Biochemist: The starting design is an antibody Fv against the bacterial transcription elongation factor GreA.

The target sequence: MDNHNDKIQFTPSGLEELKTELTELKDLKLPSAIERVARARDFGDLSENAEYHAAKEELSFIEGRLEELEDIIAKAQVVGSPSHGSIDIGCKVTIDLNGSEHTYEIVGDWEADPLKKKISHTSPLGQALLGKKKGESVEFEAPAGKVVYKIKKIH

The starting heavy and light chains: VH: QVQLVQSGAEVKKPGASVKVSCKASGYTFTNYNMHWVRQAPGQGLEWMGYIYAGDGTKKYAQNFQDRVTMTRDTSISTAYMELSRLRSDDTAVYYCARLKYIDLYSAGFEYWGQGTTVTVSS VL: DIVMSQSPSSLSASVGDRVTITCKSSQSLKERGFDYDYLAWYQQKPGKSPKLLIYWADILDSGVPDRFSGSGSGTDFTLTISSLQPEDFATYYCQQLLSGLTFGQGTKLEIK

This is the structural model for those sequences.
Amino acid sequence: MDNHNDKIQFTPSGLEELKTELTELKDLKLPSAIERVARARDFGDLSENAEYHAAKEELSFIEGRLEELEDIIAKAQVVGSPSHGSIDIGCKVTIDLNGSEHTYEIVGDWEADPLKKKISHTSPLGQALLGKKKGESVEFEAPAGKVVYKIKKIH
Amino acid sequence: QVQLVQSGAEVKKPGASVKVSCKASGYTFTNYNMHWVRQAPGQGLEWMGYIYAGDGTKKYAQNFQDRVTMTRDTSISTAYMELSRLRSDDTAVYYCARLKYIDLYSAGFEYWGQGTTVTVSS
Amino acid sequence: DIVMSQSPSSLSASVGDRVTITCKSSQSLKERGFDYDYLAWYQQKPGKSPKLLIYWADILDSGVPDRFSGSGSGTDFTLTISSLQPEDFATYYCQQLLSGLTFGQGTKLEIK
Repeated sequence: MDNHNDKIQFTPSGLEELKTELTELKDLKLPSAIERVARARDFGDLSENAEYHAAKEELSFIEGRLEELEDIIAKAQVVGSPSHGSIDIGCKVTIDLNGSEHTYEIVGDWEADPLKKKISHTSPLGQALLGKKKGESVEFEAPAGKVVYKIKKIH
Repeated sequence: QVQLVQSGAEVKKPGASVKVSCKASGYTFTNYNMHWVRQAPGQGLEWMGYIYAGDGTKKYAQNFQDRVTMTRDTSISTAYMELSRLRSDDTAVYYCARLKYIDLYSAGFEYWGQGTTVTVSS
Repeated sequence: DIVMSQSPSSLSASVGDRVTITCKSSQSLKERGFDYDYLAWYQQKPGKSPKLLIYWADILDSGVPDRFSGSGSGTDFTLTISSLQPEDFATYYCQQLLSGLTFGQGTKLEIK
């Protein structure tokens, strides 16, 4: 019996960005931070105390981020681009909201950032958009009020 | 320059009704919800409900469900809140308010009317 | 219903002081798939309408002085005024916008 509730959904490009960060941490930043700690131990009393603690803090941060990324990537599930005509994870969608056009990308939870126009497919707004087609009007009732928009284009 | 201008103060007896108006300007009235919030003397803020100006869709807070009616007149960009069967504890300042949105997400009440004092006394 | 609890109820401080006001919600103010908190802060002076200061817990509204800041996540939130000015004495309210749009009971900030 699989535990699919632990999966974290990504676009292909989102996962590649994390893997690139992981590689940079493993191959460049971690060795550099280890070397910085080693050099700091060779300094005199006052310099060694301040620089040594700074170097250890940097190493600890890098090790923590590395562990976090390894866990995320181990749980990652890549979703493909939609093949057509209706909104799905991976689409860019342009909507008409009150006479203004807005373009959003439908993404997984980990990639979501409403200030960057990246909407999680699991959010109420993402759920209201999923499956819709160009030309459809969509009504979305949030606790703070009603929102009405039209699907202008699916990229 | 969003502006919300409310009707003047009202004095009512228990059992009467009051209808407060809120005239909107500086934005497309029919694209937004209008909310009503009241504040009794010395007390905090209490949300009463909203009306979507575009089609008149309404939602009322449970405490006001059987006494409040929210309407609007799109030809003059005006929302109305009517509270019936007034009691002395309905004495309050009544505000209309509109949300700030970041795209489709609610942020907070950025625009407020000046408030309408309603006094209910026997 | 989401209950919003503010503390303290009132606070006295001098011009130039750093002031903090806390707000706690009875449940998380995060929505599934949206990584910001539906939490706003308002300032209200006597006889005036409330003024929005901060939304989504830590984003400063346009035109609000940068001595105001918000922090916190989930259920615990803080409004900070880094250097209190004479025009800052007022009552401050937090509000959740996730479900039912409830306000905290208010914190009255008085100048000594």

How does the antibody sit on the target?

Structural biologist: All the structures and binding effects here are predicted by computation, not measured. Numbering runs sequentially along each chain, without an antibody scheme. In CDR-H3, heavy Leu104 rests on a hydrophobic patch, while heavy Asp103 pairs with target Lys117. CDR-H1 and CDR-H2 hold the target's Ala144 to Lys146 stretch, where a loop enters a strand. Light chain aromatics cover the target loop at Pro114 and Leu115.

Biochemist: What happens in the candidate with heavy N33S and heavy D103T?

Structural biologist: It is predicted to bind worse than the parent sequence, meaning the best design so far. Heavy Asn33 hydrogen bonds to the backbone of target Lys146, and heavy Asp103 to target His102, alongside its salt bridge. Serine may fall short, and threonine has no charge, but the candidate has no reliable structure and either mutation could be responsible.

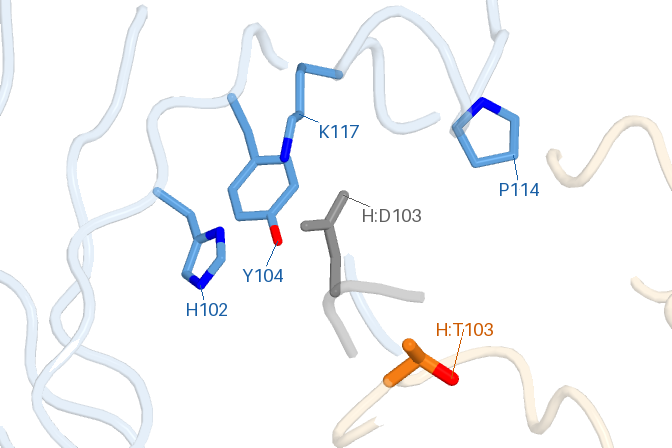
Heavy D103T overlaid on the parent pose near target His102, Tyr104 and Lys117, with the old side chain gray, the new one orange and target residues blue. Dashes in these pictures mark polar contacts in a single prediction; the text goes by what most predictions agree on, which may be fewer bonds.

Biochemist: And heavy Y52F with light R32D?

Structural biologist: Predicted binding is worse. Heavy Tyr52 lies against target Lys146 and Val148, and light Arg32 against target Thr122. One mutation removes a hydroxyl and the other reverses a charge. The new contacts are uncertain, and the old ones don't say which change matters.

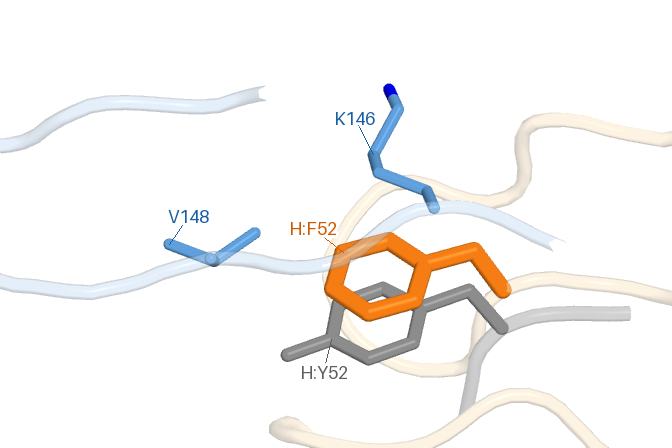
Heavy Y52F beside target Lys146 and Val148.

Biochemist: What does heavy L104P do?

Structural biologist: This candidate is predicted to bind worse. The leucine nestles among target Ile95, Leu97, Leu125 and Tyr149. Proline's placement is unclear, but it has less reach and constrains the backbone, so it probably covers that patch poorly or distorts CDR-H3.

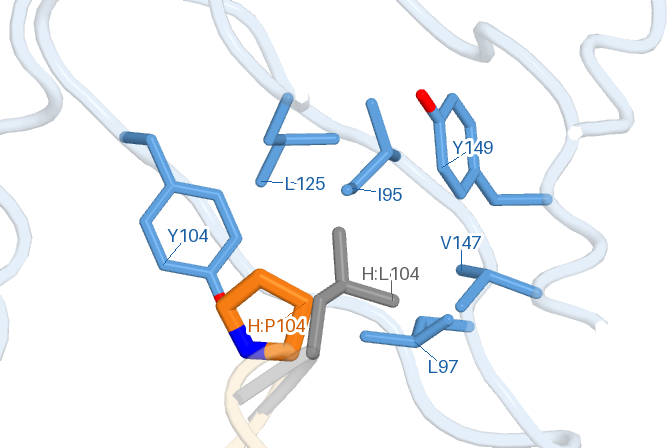
Heavy L104P among target Ile95, Leu97, Leu125 and Tyr149.

Biochemist: How about heavy T57D?

Structural biologist: The prediction is for worse binding. Heavy Thr57 touches target Lys146 and hydrogen bonds to it. Aspartate might seem a natural partner for lysine, but heavy Asp55 already fills that role, with target Glu139 and Glu141 in the vicinity. More negative charge may be unwelcome, though there is no dependable pose to check.

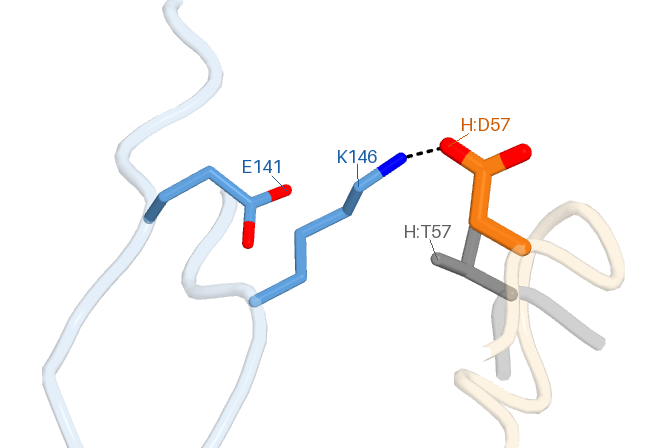
Heavy T57D with target Glu141 and Lys146.

Biochemist: Suppose heavy L104V comes with light Y36G.

Structural biologist: Together they are predicted to bind worse. Valine is hydrophobic but shorter than leucine, and glycine removes the light chain ring that lies on target Pro114 and Leu115. Lost packing is plausible at either site, although the resulting arrangement is unresolved.

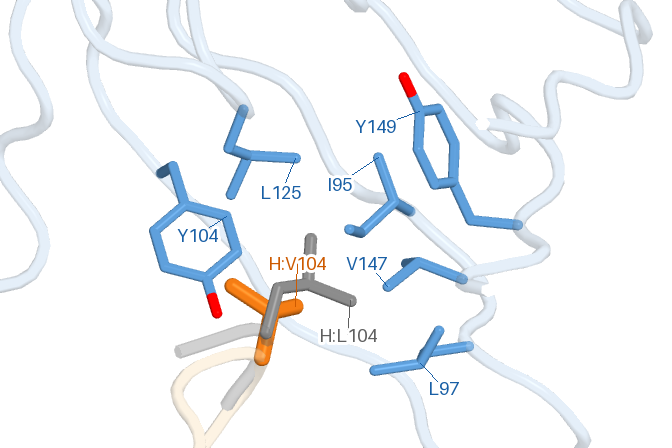
Heavy L104V among target Ile95, Leu97, Leu125 and Tyr149.

Biochemist: What of heavy D103E with light R32F?

Structural biologist: Predicted binding is about the same, so the parent sequence stays. Glutamate keeps the charge that pairs with target Lys117, and phenylalanine might lean on target Thr122 as arginine does. Neither can be placed with confidence, and opposing effects could also be cancelling.

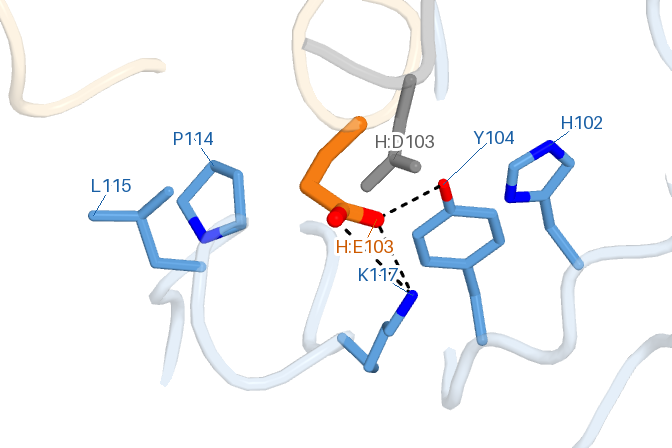
Heavy D103E near target His102, Tyr104 and Lys117.

Biochemist: How does heavy N33Y fare alongside heavy Y50L?

Structural biologist: That pair is expected to bind worse. Heavy Asn33 and Tyr50 fit against target Gly145, with the tyrosine also covering Ala144. Such small target residues bring the backbone close. A bulky ring could crowd it and forfeit asparagine's hydrogen bond, while leucine lacks tyrosine's flat face. That is inference from the parent structure alone.

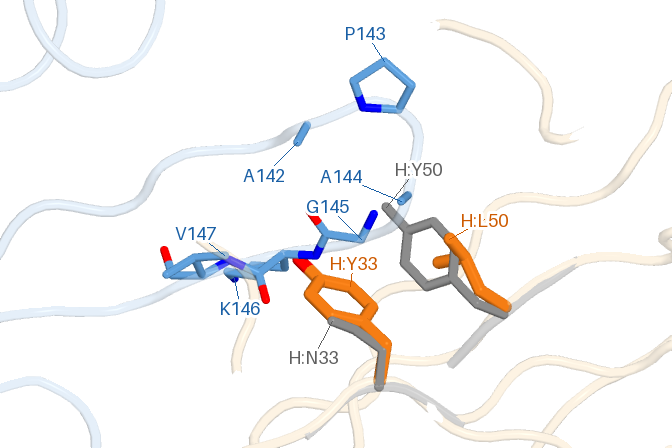
Heavy N33Y and Y50L overlaid on the parent pose, along target Ala142 to Val147.

Biochemist: And heavy D55Q by itself?

Structural biologist: It is predicted to bind worse. Heavy Asp55 forms a salt bridge with target Lys146 but also sits near the like charge of target Glu139. Neutral glutamine, whose position is uncertain, would remove both effects, so the attraction seems to outweigh the repulsion.

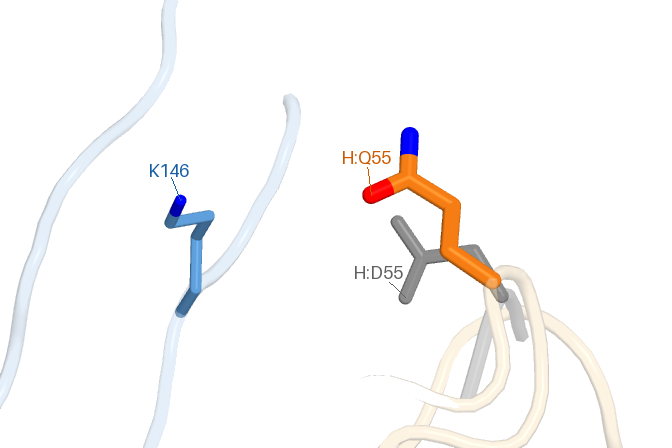
Heavy D55Q beside target Lys146.

Biochemist: What about heavy D103F with light S99N?

Structural biologist: Worse binding is predicted. Phenylalanine cannot keep aspartate's hydrogen bond to target His102 or its salt bridge to Lys117. Light Ser99 only grazes target Pro143, but a larger asparagine there could still matter. Without a trustworthy pose or separate mutations, the cause stays open.

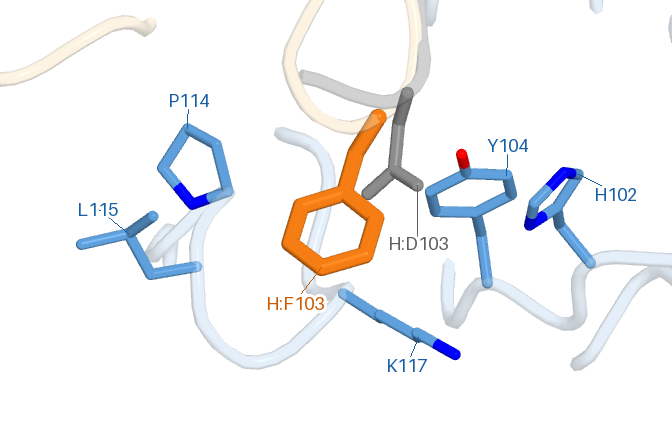
Heavy D103F near target His102, Tyr104 and Lys117.

Biochemist: What does light L101I give?

Structural biologist: A candidate predicted to bind worse. Light Leu101 meets target Ala144. Isoleucine is the same size but branches nearer the backbone, so shape probably matters here, although its own contacts can't be assigned.

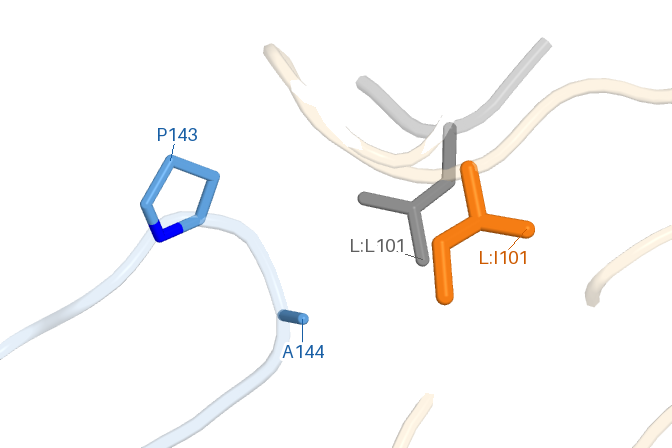
Light L101I beside target Pro143 and Ala144.

Biochemist: And heavy S106F?

Structural biologist: This one is predicted to bind better. Serine scarcely reaches target Ala144, whereas phenylalanine spreads across Ala142, Ala144, Gly145 and Val147. The ring likely buries a nonpolar surface that the small polar side chain leaves open. Heavy S106F joins the parent sequence.

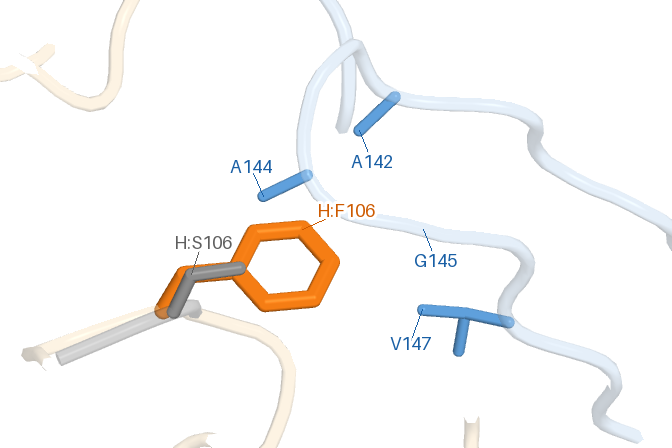
Heavy S106F with target Ala142, Ala144, Gly145 and Val147.

Biochemist: How does light D35P do on that background?

Structural biologist: Predicted binding is better. Light Asp35 has no stable contact with the target, while proline sits against target Ala112 and Pro114. Elsewhere, light Tyr36 gains a hydrogen bond to target Asp113, and heavy Asp103 gains packing against target His102. Proline may steady CDR-L1, and removing a negative charge near target Asp113 may also help. The parent sequence now carries both heavy S106F and light D35P.

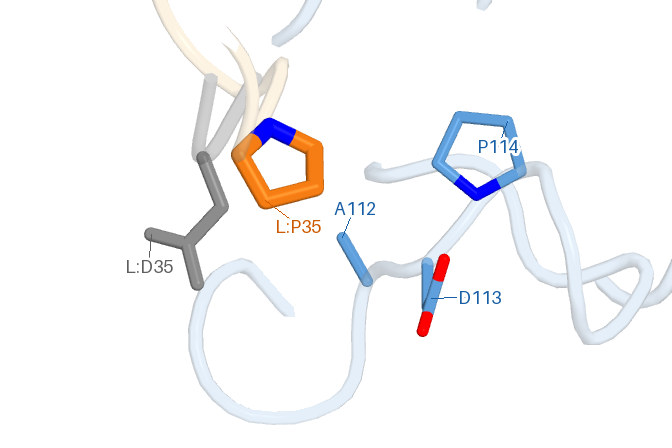
Light D35P beside target Ala112, Asp113 and Pro114.

Biochemist: What happens with heavy F106L and light Y36R?

Structural biologist: The candidate is predicted to bind far worse, and neither mutation is kept. It replaces the heavy chain ring covering the surface around target Ala144, and the light chain tyrosine that hydrogen bonds to target Asp113 and touches Pro114 and Leu115. No convincing pose emerges. Disturbing both patches at once may explain the size of the drop, but their shares are unknown.

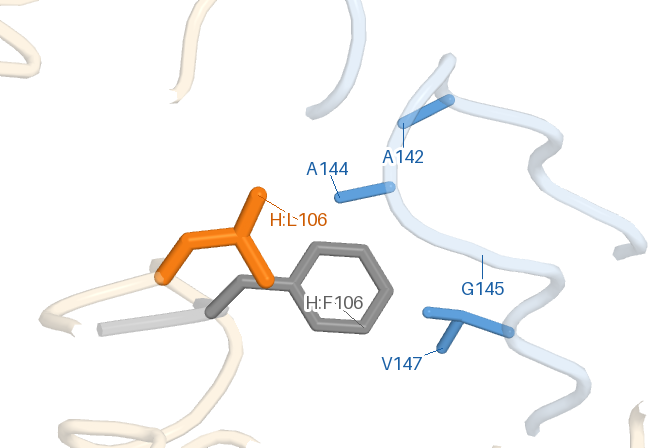
Heavy F106L with target Ala142, Ala144, Gly145 and Val147.

Biochemist: And heavy D103Y with light R32T?

Structural biologist: Those are predicted to bind better, and both enter the parent sequence. Heavy Tyr103 gives up aspartate's salt bridge to target Lys117 and hydrogen bonds to His102 and Tyr104, but lies against all of them and Leu115. Light Thr32 touches target Thr122, as arginine does. Meanwhile, light Tyr36 loses its hydrogen bond to target Asp113 and its contact with Leu115.

Broader packing may repay the lost polar bonds, but neither mutation is tested alone. The similar heavy D103F belongs to a candidate predicted to bind worse, so the difference could lie in tyrosine's hydroxyl or in the accompanying light chain mutations.

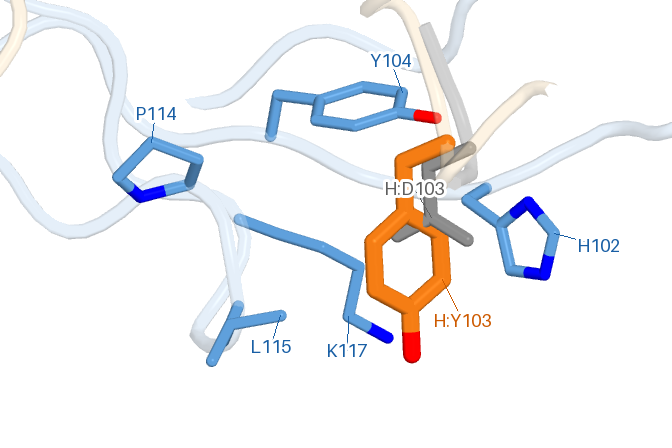
Heavy D103Y near target His102, Tyr104, Leu115 and Lys117.

Biochemist: Which design ranks highest overall?

Structural biologist: The one carrying heavy D103Y and S106F with light R32T and D35P. It is predicted to bind far better than the start, and its interface is modelled with confidence.

Its sequence: VH: QVQLVQSGAEVKKPGASVKVSCKASGYTFTNYNMHWVRQAPGQGLEWMGYIYAGDGTKKYAQNFQDRVTMTRDTSISTAYMELSRLRSDDTAVYYCARLKYIYLYFAGFEYWGQGTTVTVSS VL: DIVMSQSPSSLSASVGDRVTITCKSSQSLKETGFPYDYLAWYQQKPGKSPKLLIYWADILDSGVPDRFSGSGSGTDFTLTISSLQPEDFATYYCQQLLSGLTFGQGTKLEIK

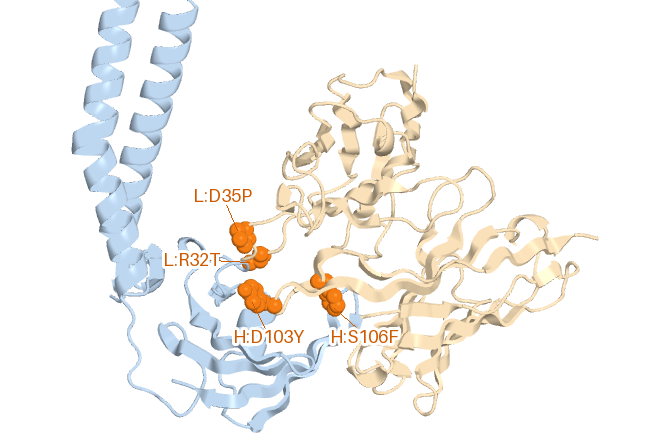
The whole final complex, with the target pale blue, the binder pale orange and the side chains that differ from the start as orange spheres.

Biochemist: So what does this target want from a binder?

Structural biologist: The predictions favor a hydrophobic, aromatic CDR-H3, with leucine at heavy 104 on the patch around target Leu97 and Leu125, and phenylalanine at heavy 106 across target Ala142 to Val147. Around target Ala144, they favor leucine at light 101 and retain heavy Tyr50. Target Lys146 appears best served by an acid at heavy 55 and a neutral threonine at heavy 57, with heavy Asn33 bonding to its backbone.

At the target's Pro114 loop, they favor proline at light 35 between the existing aromatics. Tyrosine at heavy 103 and threonine at light 32 are supported only as a pair.

They argue against proline at heavy 104, isoleucine at light 101, neutralizing heavy 55 or adding an acid at heavy 57. Less directly, the paired mutations caution against stripping the rings from heavy 50, heavy 106 or light 36.